The target is a thioredoxin family protein from Actinomycetota.

Target sequence: MSTQVTIQYFDGCPSWTLALENLEAAAREVGVQLEVTEQLVETSEDAERLGFVGSPTILLGGTDPFAPSEPRPALACRLFETPRGPSGSPTVAQLVTALRSAQSTPSG

Starting minibinder: LTEEELLYYFAEQALRYGRVYLEDMREIAREEGITLREAQRYWQEAQRLMQQDPQRFRRLRRRYRRLFRRRLA

The predicted pose of the binder on its target:
Amino acid sequence: MSTQVTIQYFDGCPSWTLALENLEAAAREVGVQLEVTEQLVETSEDAERLGFVGSPTILLGGTDPFAPSEPRPALACRLFETPRGPSGSPTVAQLVTALRSAQSTPSG
Amino acid sequence: LTEEELLYYFAEQALRYGRVYLEDMREIAREEGITLREAQRYWQEAQRLMQQDPQRFRRLRRRYRRLFRRRLA
């Protein structure tokens, strides 16, 4: 029950640490272990190569569960829609849903 | 722009586009004669405002709109 996670971030947007905290809380609630890789995105060229749409990007098994409908790569700070309004990170509840969906995918 | 106006500007950009681009922060820094790090700090404060005190943010938007109408008229 190990889920591979990549957190892509850009240094000018500190919300990725909140996203990691929320993700770890969600993983405890779901009962899964995370294998977390932190990936710094420094340039627009790196953003294009990686398909990075903004900081933070949370990839569960290589897939962004919060992907925008127009995934345009950019060095940018993301805003996530949550029930409490816009936030620099998904909520713990949103991440629980994403982790559960990722576990139902036959990838391994 | 004043400190309050910069907070409003970044918050409005984020709500309008769903993201705040590094190039927008650089442009504001150049135009306002501040460092990029100072511009990033204003964006961080704008994020805190939108997340933690949405009523205060709504009051800020109303106040800032009035100031703009006076200057544009």

Every structure and binding outcome described here is a computational prediction, not a measurement.

The first candidate carries Q44E in the binder's third helix, where the glutamine rests against target P14. Predicted affinity is essentially unchanged, and the starting design remains the current lead. Glutamate meets P14 too, which suggests that this contact depends more on the shape the two side chains share than on charge.

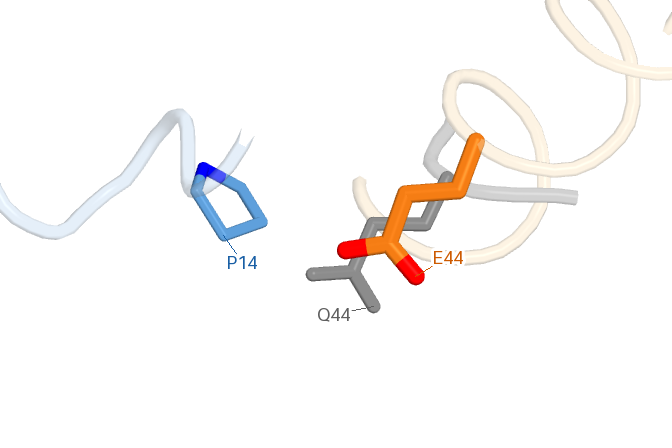
Q44E beside target P14, with the old side chain in gray, the new one in orange and target residues in blue. The close-ups each come from a single predicted structure, whose polar contacts are dashed; the description keeps to bonds found in a majority of the models.

Next comes Q13F/Y21P/M25F/Q40F. Q13, in the first helix, has no stable contact with the target, while Y21, in the binder's strand, lies against target A74 and A76. M25 in the second helix grazes target C77, and Q40 in the third grazes target G12. The combination is predicted to bind better and becomes the current lead. F25 now sits against C77 and F40 covers target F10 and G12, whereas P21 only skims target L75 and A76 and F13 finds no partner. Added nonpolar contact from F25 and F40 is a plausible cause, although no replacement is tested alone.

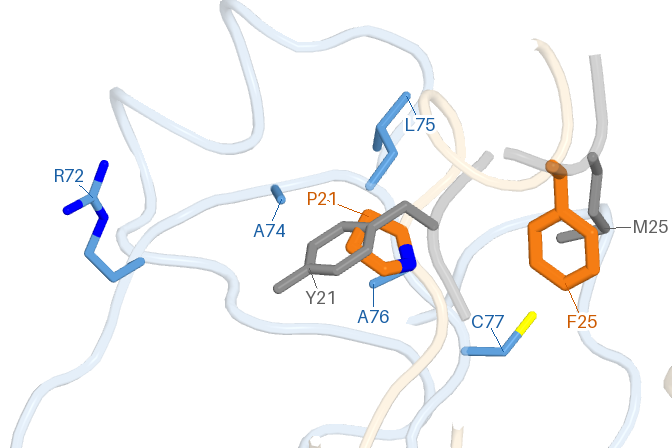
Y21P and M25F with target R72, A74, L75, A76 and C77.

L15D/V20I/L22P/M50F alters both side-chain and backbone contact sites. L15, in the first helix, touches target L79 and P86, and M50, in the third, also meets L79. The backbone of strand residue V20 hydrogen-bonds to that of target C77. L22, in the second helix, bonds likewise to target L75 and nestles against it and target F10. The result is a large predicted loss, and the candidate is dropped. It cannot be placed reliably on the target, so the cause is uncertain. Proline lacks an amide hydrogen and could disrupt the backbone pairing, while aspartate brings charge to a nonpolar patch.

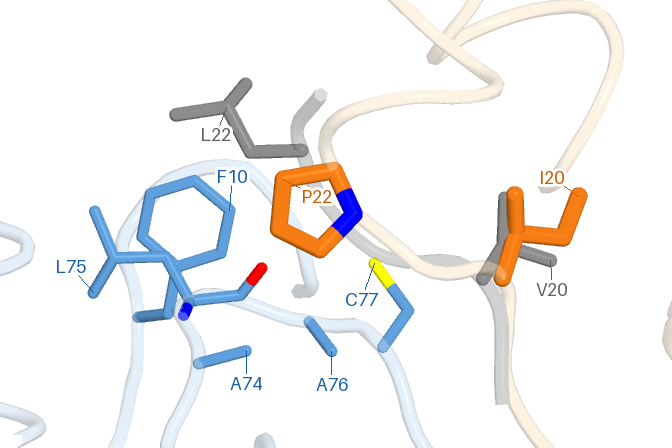
L22P and V20I laid onto the earlier design's pose, with target F10, L75 and C77.

A14G removes a first-helix methyl group that leans on target L79. Predicted affinity increases, and the replacement is kept. Glycine makes only glancing contact with L79, so the contacts do not explain the gain. Perhaps the smaller residue lets its neighbors settle more comfortably around the target leucine.

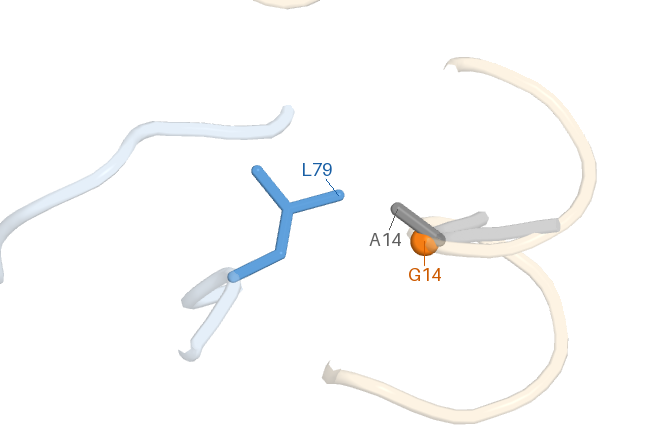
A14G next to target L79.

In the third helix, Q47L replaces a glutamine that brushes target S15, L79, S87 and G88. This candidate is a better predicted binder and takes over as the current lead. Leucine fits against G88, and binder L15 picks up contact with L79. Because glycine leaves the target backbone exposed, a moderately sized nonpolar group may cover it better than a loosely held amide.

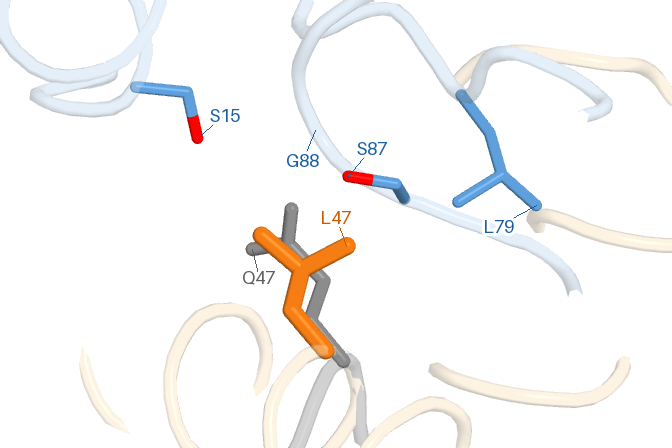
Q47L among target S15, L79, S87 and G88.

L15N puts a small polar residue where leucine spans target L79 and P86. The replacement is predicted to be neutral and is not retained. Asparagine keeps P86 but loses L79, suggesting that this particular contact with L79 is dispensable.

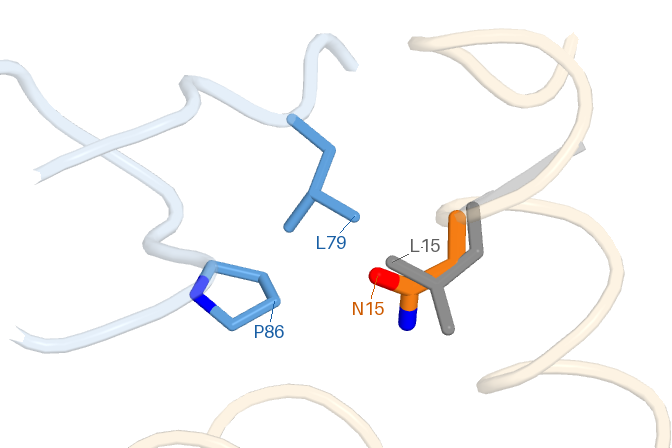
L15N with target L79 and P86.

F25Y adds a hydroxyl to the second-helix ring that lies against target C77. The candidate is predicted to bind worse, so phenylalanine stays. Tyrosine still reaches C77, and the contacts offer no clear explanation. Its hydroxyl may be partly withdrawn from water without gaining a hydrogen bond in return.

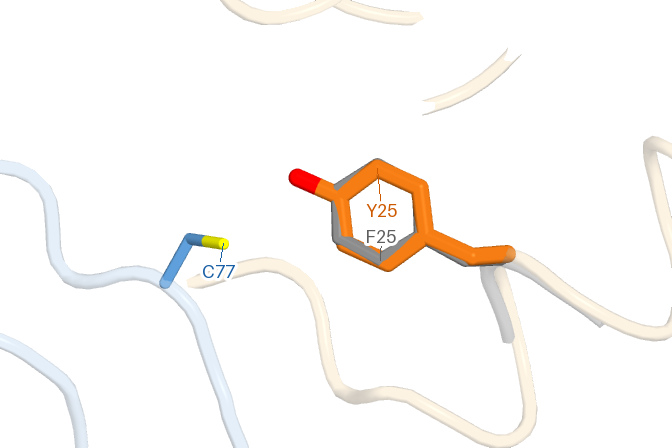
F25Y beside target C77.

With G14D, an acidic side chain replaces the glycine that lightly touches target L79. Predicted affinity decreases sharply, and glycine is retained. Aspartate itself scarcely meets L79, but the surrounding interface shifts. Binder L15 loses target L79 and P86, and binder M50 loses L79, while binder F40, P54 and F57 gain target C77, R84 and P86, respectively. With glycine favored over alanine as well, the likely reading is that this position has little room, especially for a charge beside a leucine.

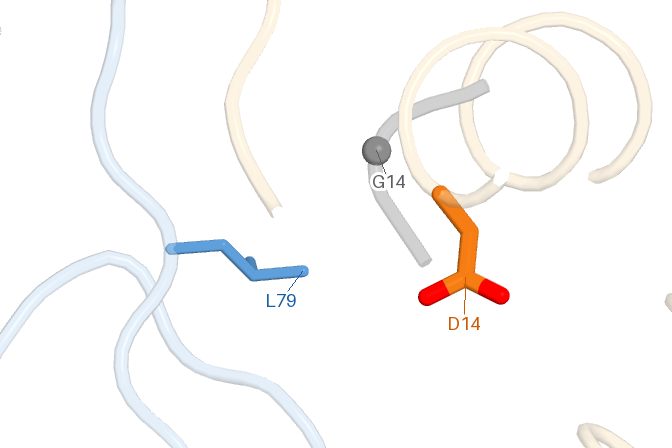
G14D next to target L79.

L15I exchanges the leucine on target L79 and P86 for its isomer. There is no appreciable predicted gain or loss, and the current lead stands. Isoleucine preserves both contacts. Taken with the asparagine result, this suggests that position 15 is fairly permissive.

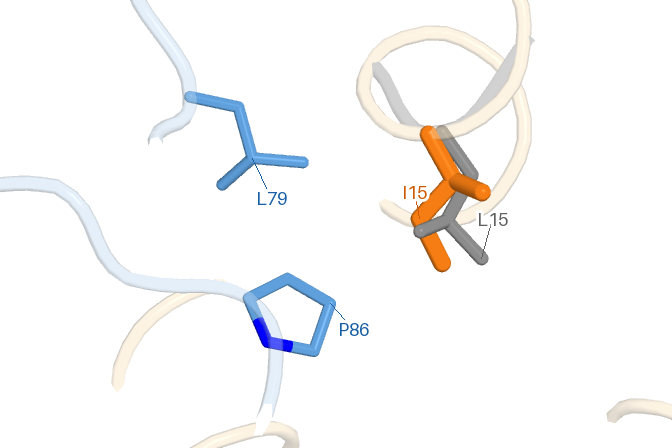
L15I with target L79 and P86.

W43I replaces the third-helix tryptophan that bridges target C77 and L79. The change is predicted to be strongly deleterious and is discarded. Isoleucine makes no lasting target contact, and binder L15 and M50 both lose L79. Binder L47 gains target L79 and S87, and binder Q51 gains a backbone hydrogen bond with target R84, evidently without compensating. The broad indole ring probably fills a space that isoleucine cannot reach across.

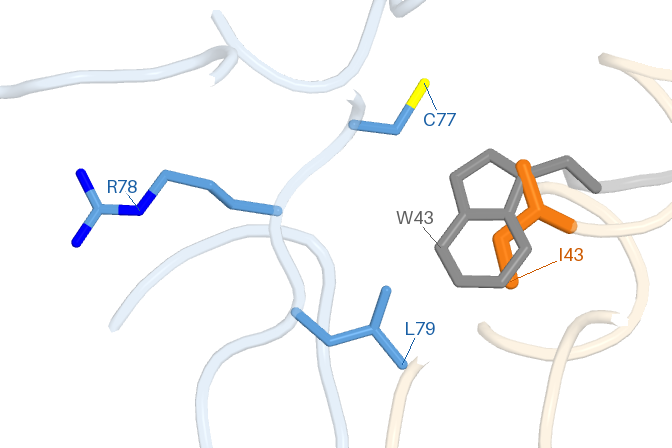
W43I facing target C77, R78 and L79.

Two turns along the same helix, M50I changes a methionine in contact with target L79 and P86. This is a much poorer predicted binder, and methionine stays. Isoleucine holds P86 but no longer reaches L79, probably because it is shorter and branches right beside the backbone.

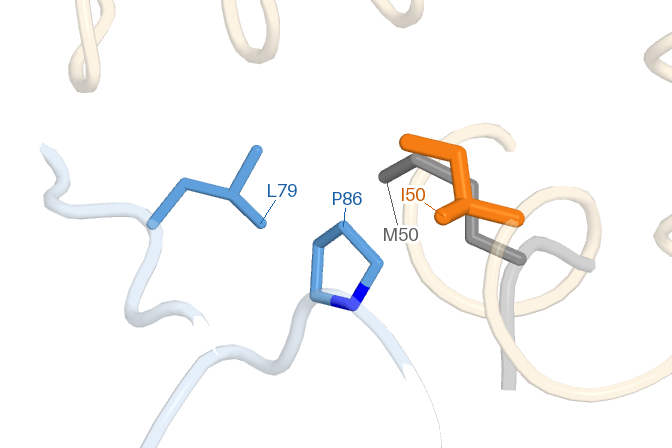
M50I with target L79 and P86.

In L6I/Y8F/P21A/L67Q, only P21 starts near the target, skimming its L75 and A76. L6 and Y8 in the first helix and L67 in the fourth have no persistent target contacts. Predicted binding stays about the same, and none of the replacements is carried forward. Alanine makes the same light contact as proline and the others remain unengaged, consistent with a minor role for these side chains.

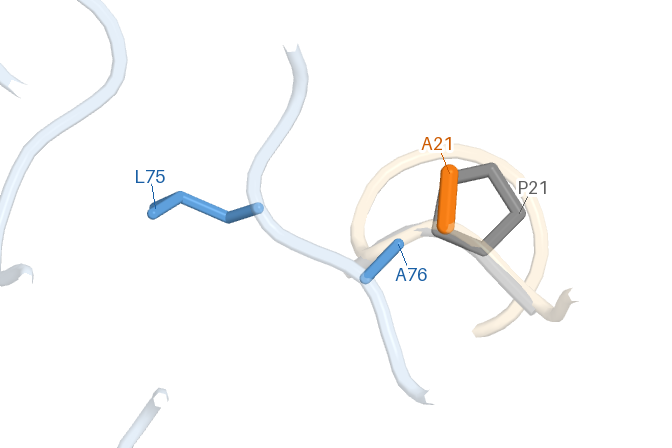
P21A near target L75 and A76.

L47Y places an aromatic ring where leucine covers target G88. A large predicted loss follows, leaving the current lead unchanged. Tyrosine touches target S87 as well as G88, so lost contact is not the explanation. The ring may be too bulky or rigid here, or its hydroxyl poorly accommodated.

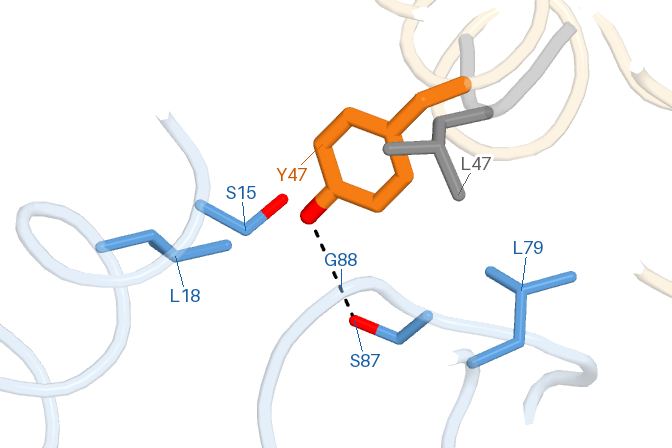
L47Y among target S15, L18, L79, S87 and G88.

R19H/F40Y/L47H/Q51M involves the strand and the third helix. R19 hydrogen-bonds to the backbone of target V53 and R72 and lies on target A76. F40 covers target F10 and G12, and L47 covers target G88. Q51 bonds to the backbone of target G85 and P86 while touching P86 and S87. The candidate is predicted to bind far worse and is set aside. No reliable bound arrangement emerges, and no single replacement can be blamed. Lost hydrogen bonds are a reasonable suspicion, since histidine lacks arginine's reach and methionine lacks glutamine's amide.

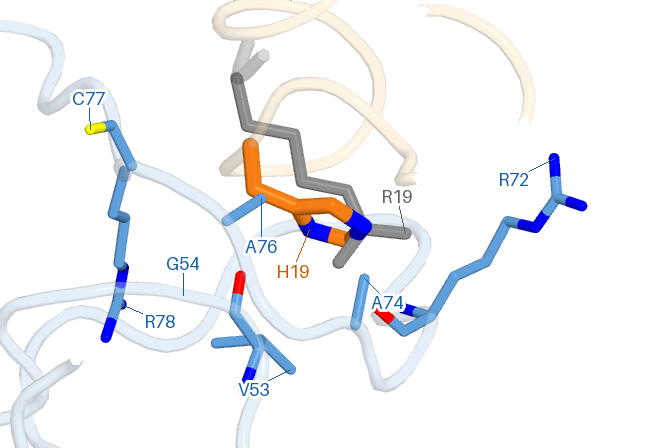
R19H with target V53, R72, A76 and R78.

L1M/L6I/L22V/Q44E combines two positions without steady target contact, L1 and L6, with two at the interface. L22 lies against target F10 and L75 and pairs with the L75 backbone, and Q44 rests on target P14. The set is predicted to be beneficial and becomes the current lead. V22 and E44 keep those contacts, and M1 and I6 remain unengaged. Elsewhere, binder R19 gains target R78 and binder F40 gains target C77. Since Q44E was neutral alone and L6I belonged to a neutral set, the smaller valine may be allowing a closer fit, but its effect is not isolated.

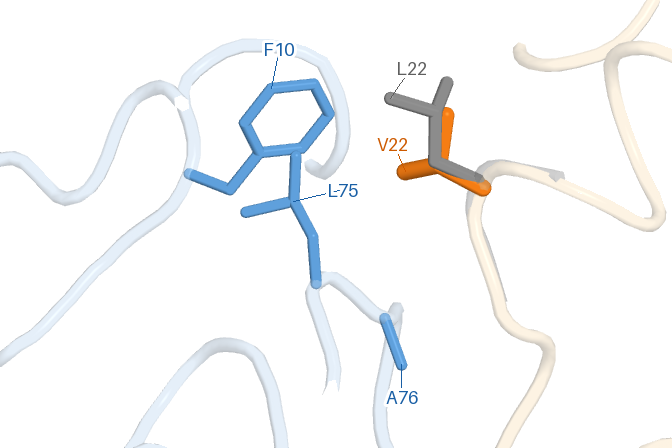
L22V with target F10, L75 and A76.

P21E/V22L/M50L/Q51H restores leucine where V22 meets target F10 and L75. It also replaces P21, which grazes target L75 and A76, and M50, which touches target L79 and P86. Q51 at this point bonds to the backbone of target R84, G85 and P86 and lies along P86 and S87. Predicted affinity hardly moves, so the current lead is kept. E21 settles on target A74 and A76, and both leucines preserve their predecessors' contacts. H51 touches R84 and S87 and bonds to the P86 backbone, while binder R19 loses target R78 and binder F40 loses target C77. Gains and losses may cancel. Unlike isoleucine, leucine at position 50 still reaches L79, which may be why it appears tolerated.

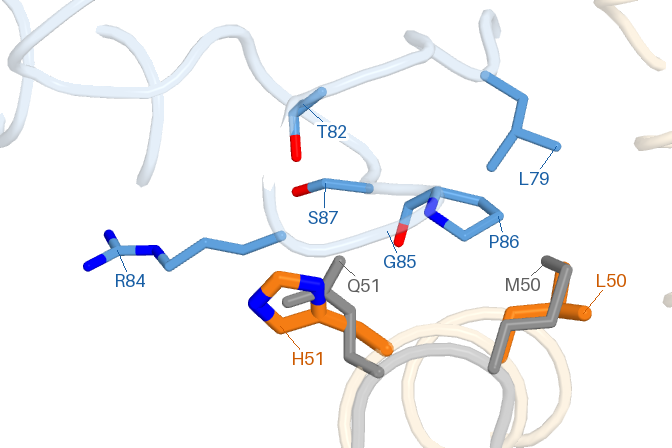
Q51H and M50L with target L79, R84, G85, P86 and S87.

The best design overall is the one produced by L1M/L6I/L22V/Q44E, which also inherits Q13F/Y21P/M25F/Q40F, A14G and Q47L. It is predicted to bind far better than the starting design, and its interface is modelled with confidence.

Final sequence: MTEEEILYYFAEFGLRYGRVPVEDFREIAREEGITLREAFRYWEEALRLMQQDPQRFRRLRRRYRRLFRRRLA

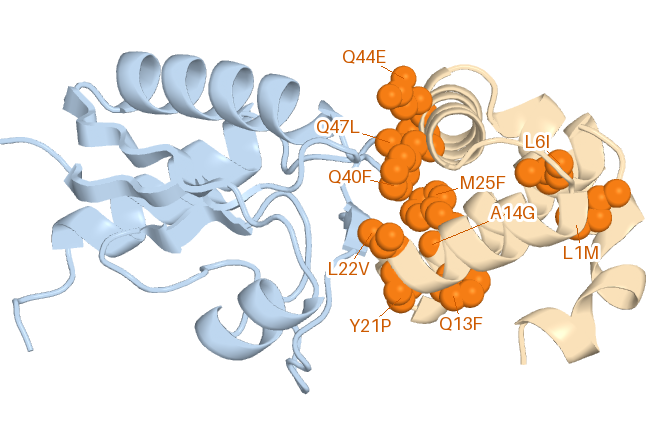
The final complex, with the target in pale blue, the binder in pale orange and side chains that differ from the start as orange spheres.

The predictions favor a binder that pairs with the target's backbone and surrounds that pairing with closely fitted nonpolar groups. Binder G18, V20 and V22 hydrogen-bond to the main chain of target L79, C77 and L75, respectively. Binder F25, F40 and W43 gather around target C77, with F40 extending to target F10 and G12 and W43 to L79. On the flanks, binder R19 and Q51 offer hydrogen bonds to the backbone of target loops, although neither is tested alone.

Near target L79 and G88, size and shape appear decisive. The favored binder residues are glycine at 14, leucine at 47, and at 50 a side chain that reaches L79, meaning methionine or possibly leucine. Binder positions 15, 21 and 44 allow more latitude. The predictions argue against aspartate at 14, tyrosine at 25 or 47, and isoleucine at 43 or 50. More tentatively, they discourage proline at 22 and replacements that give up the hydrogen bonds from 19 and 51.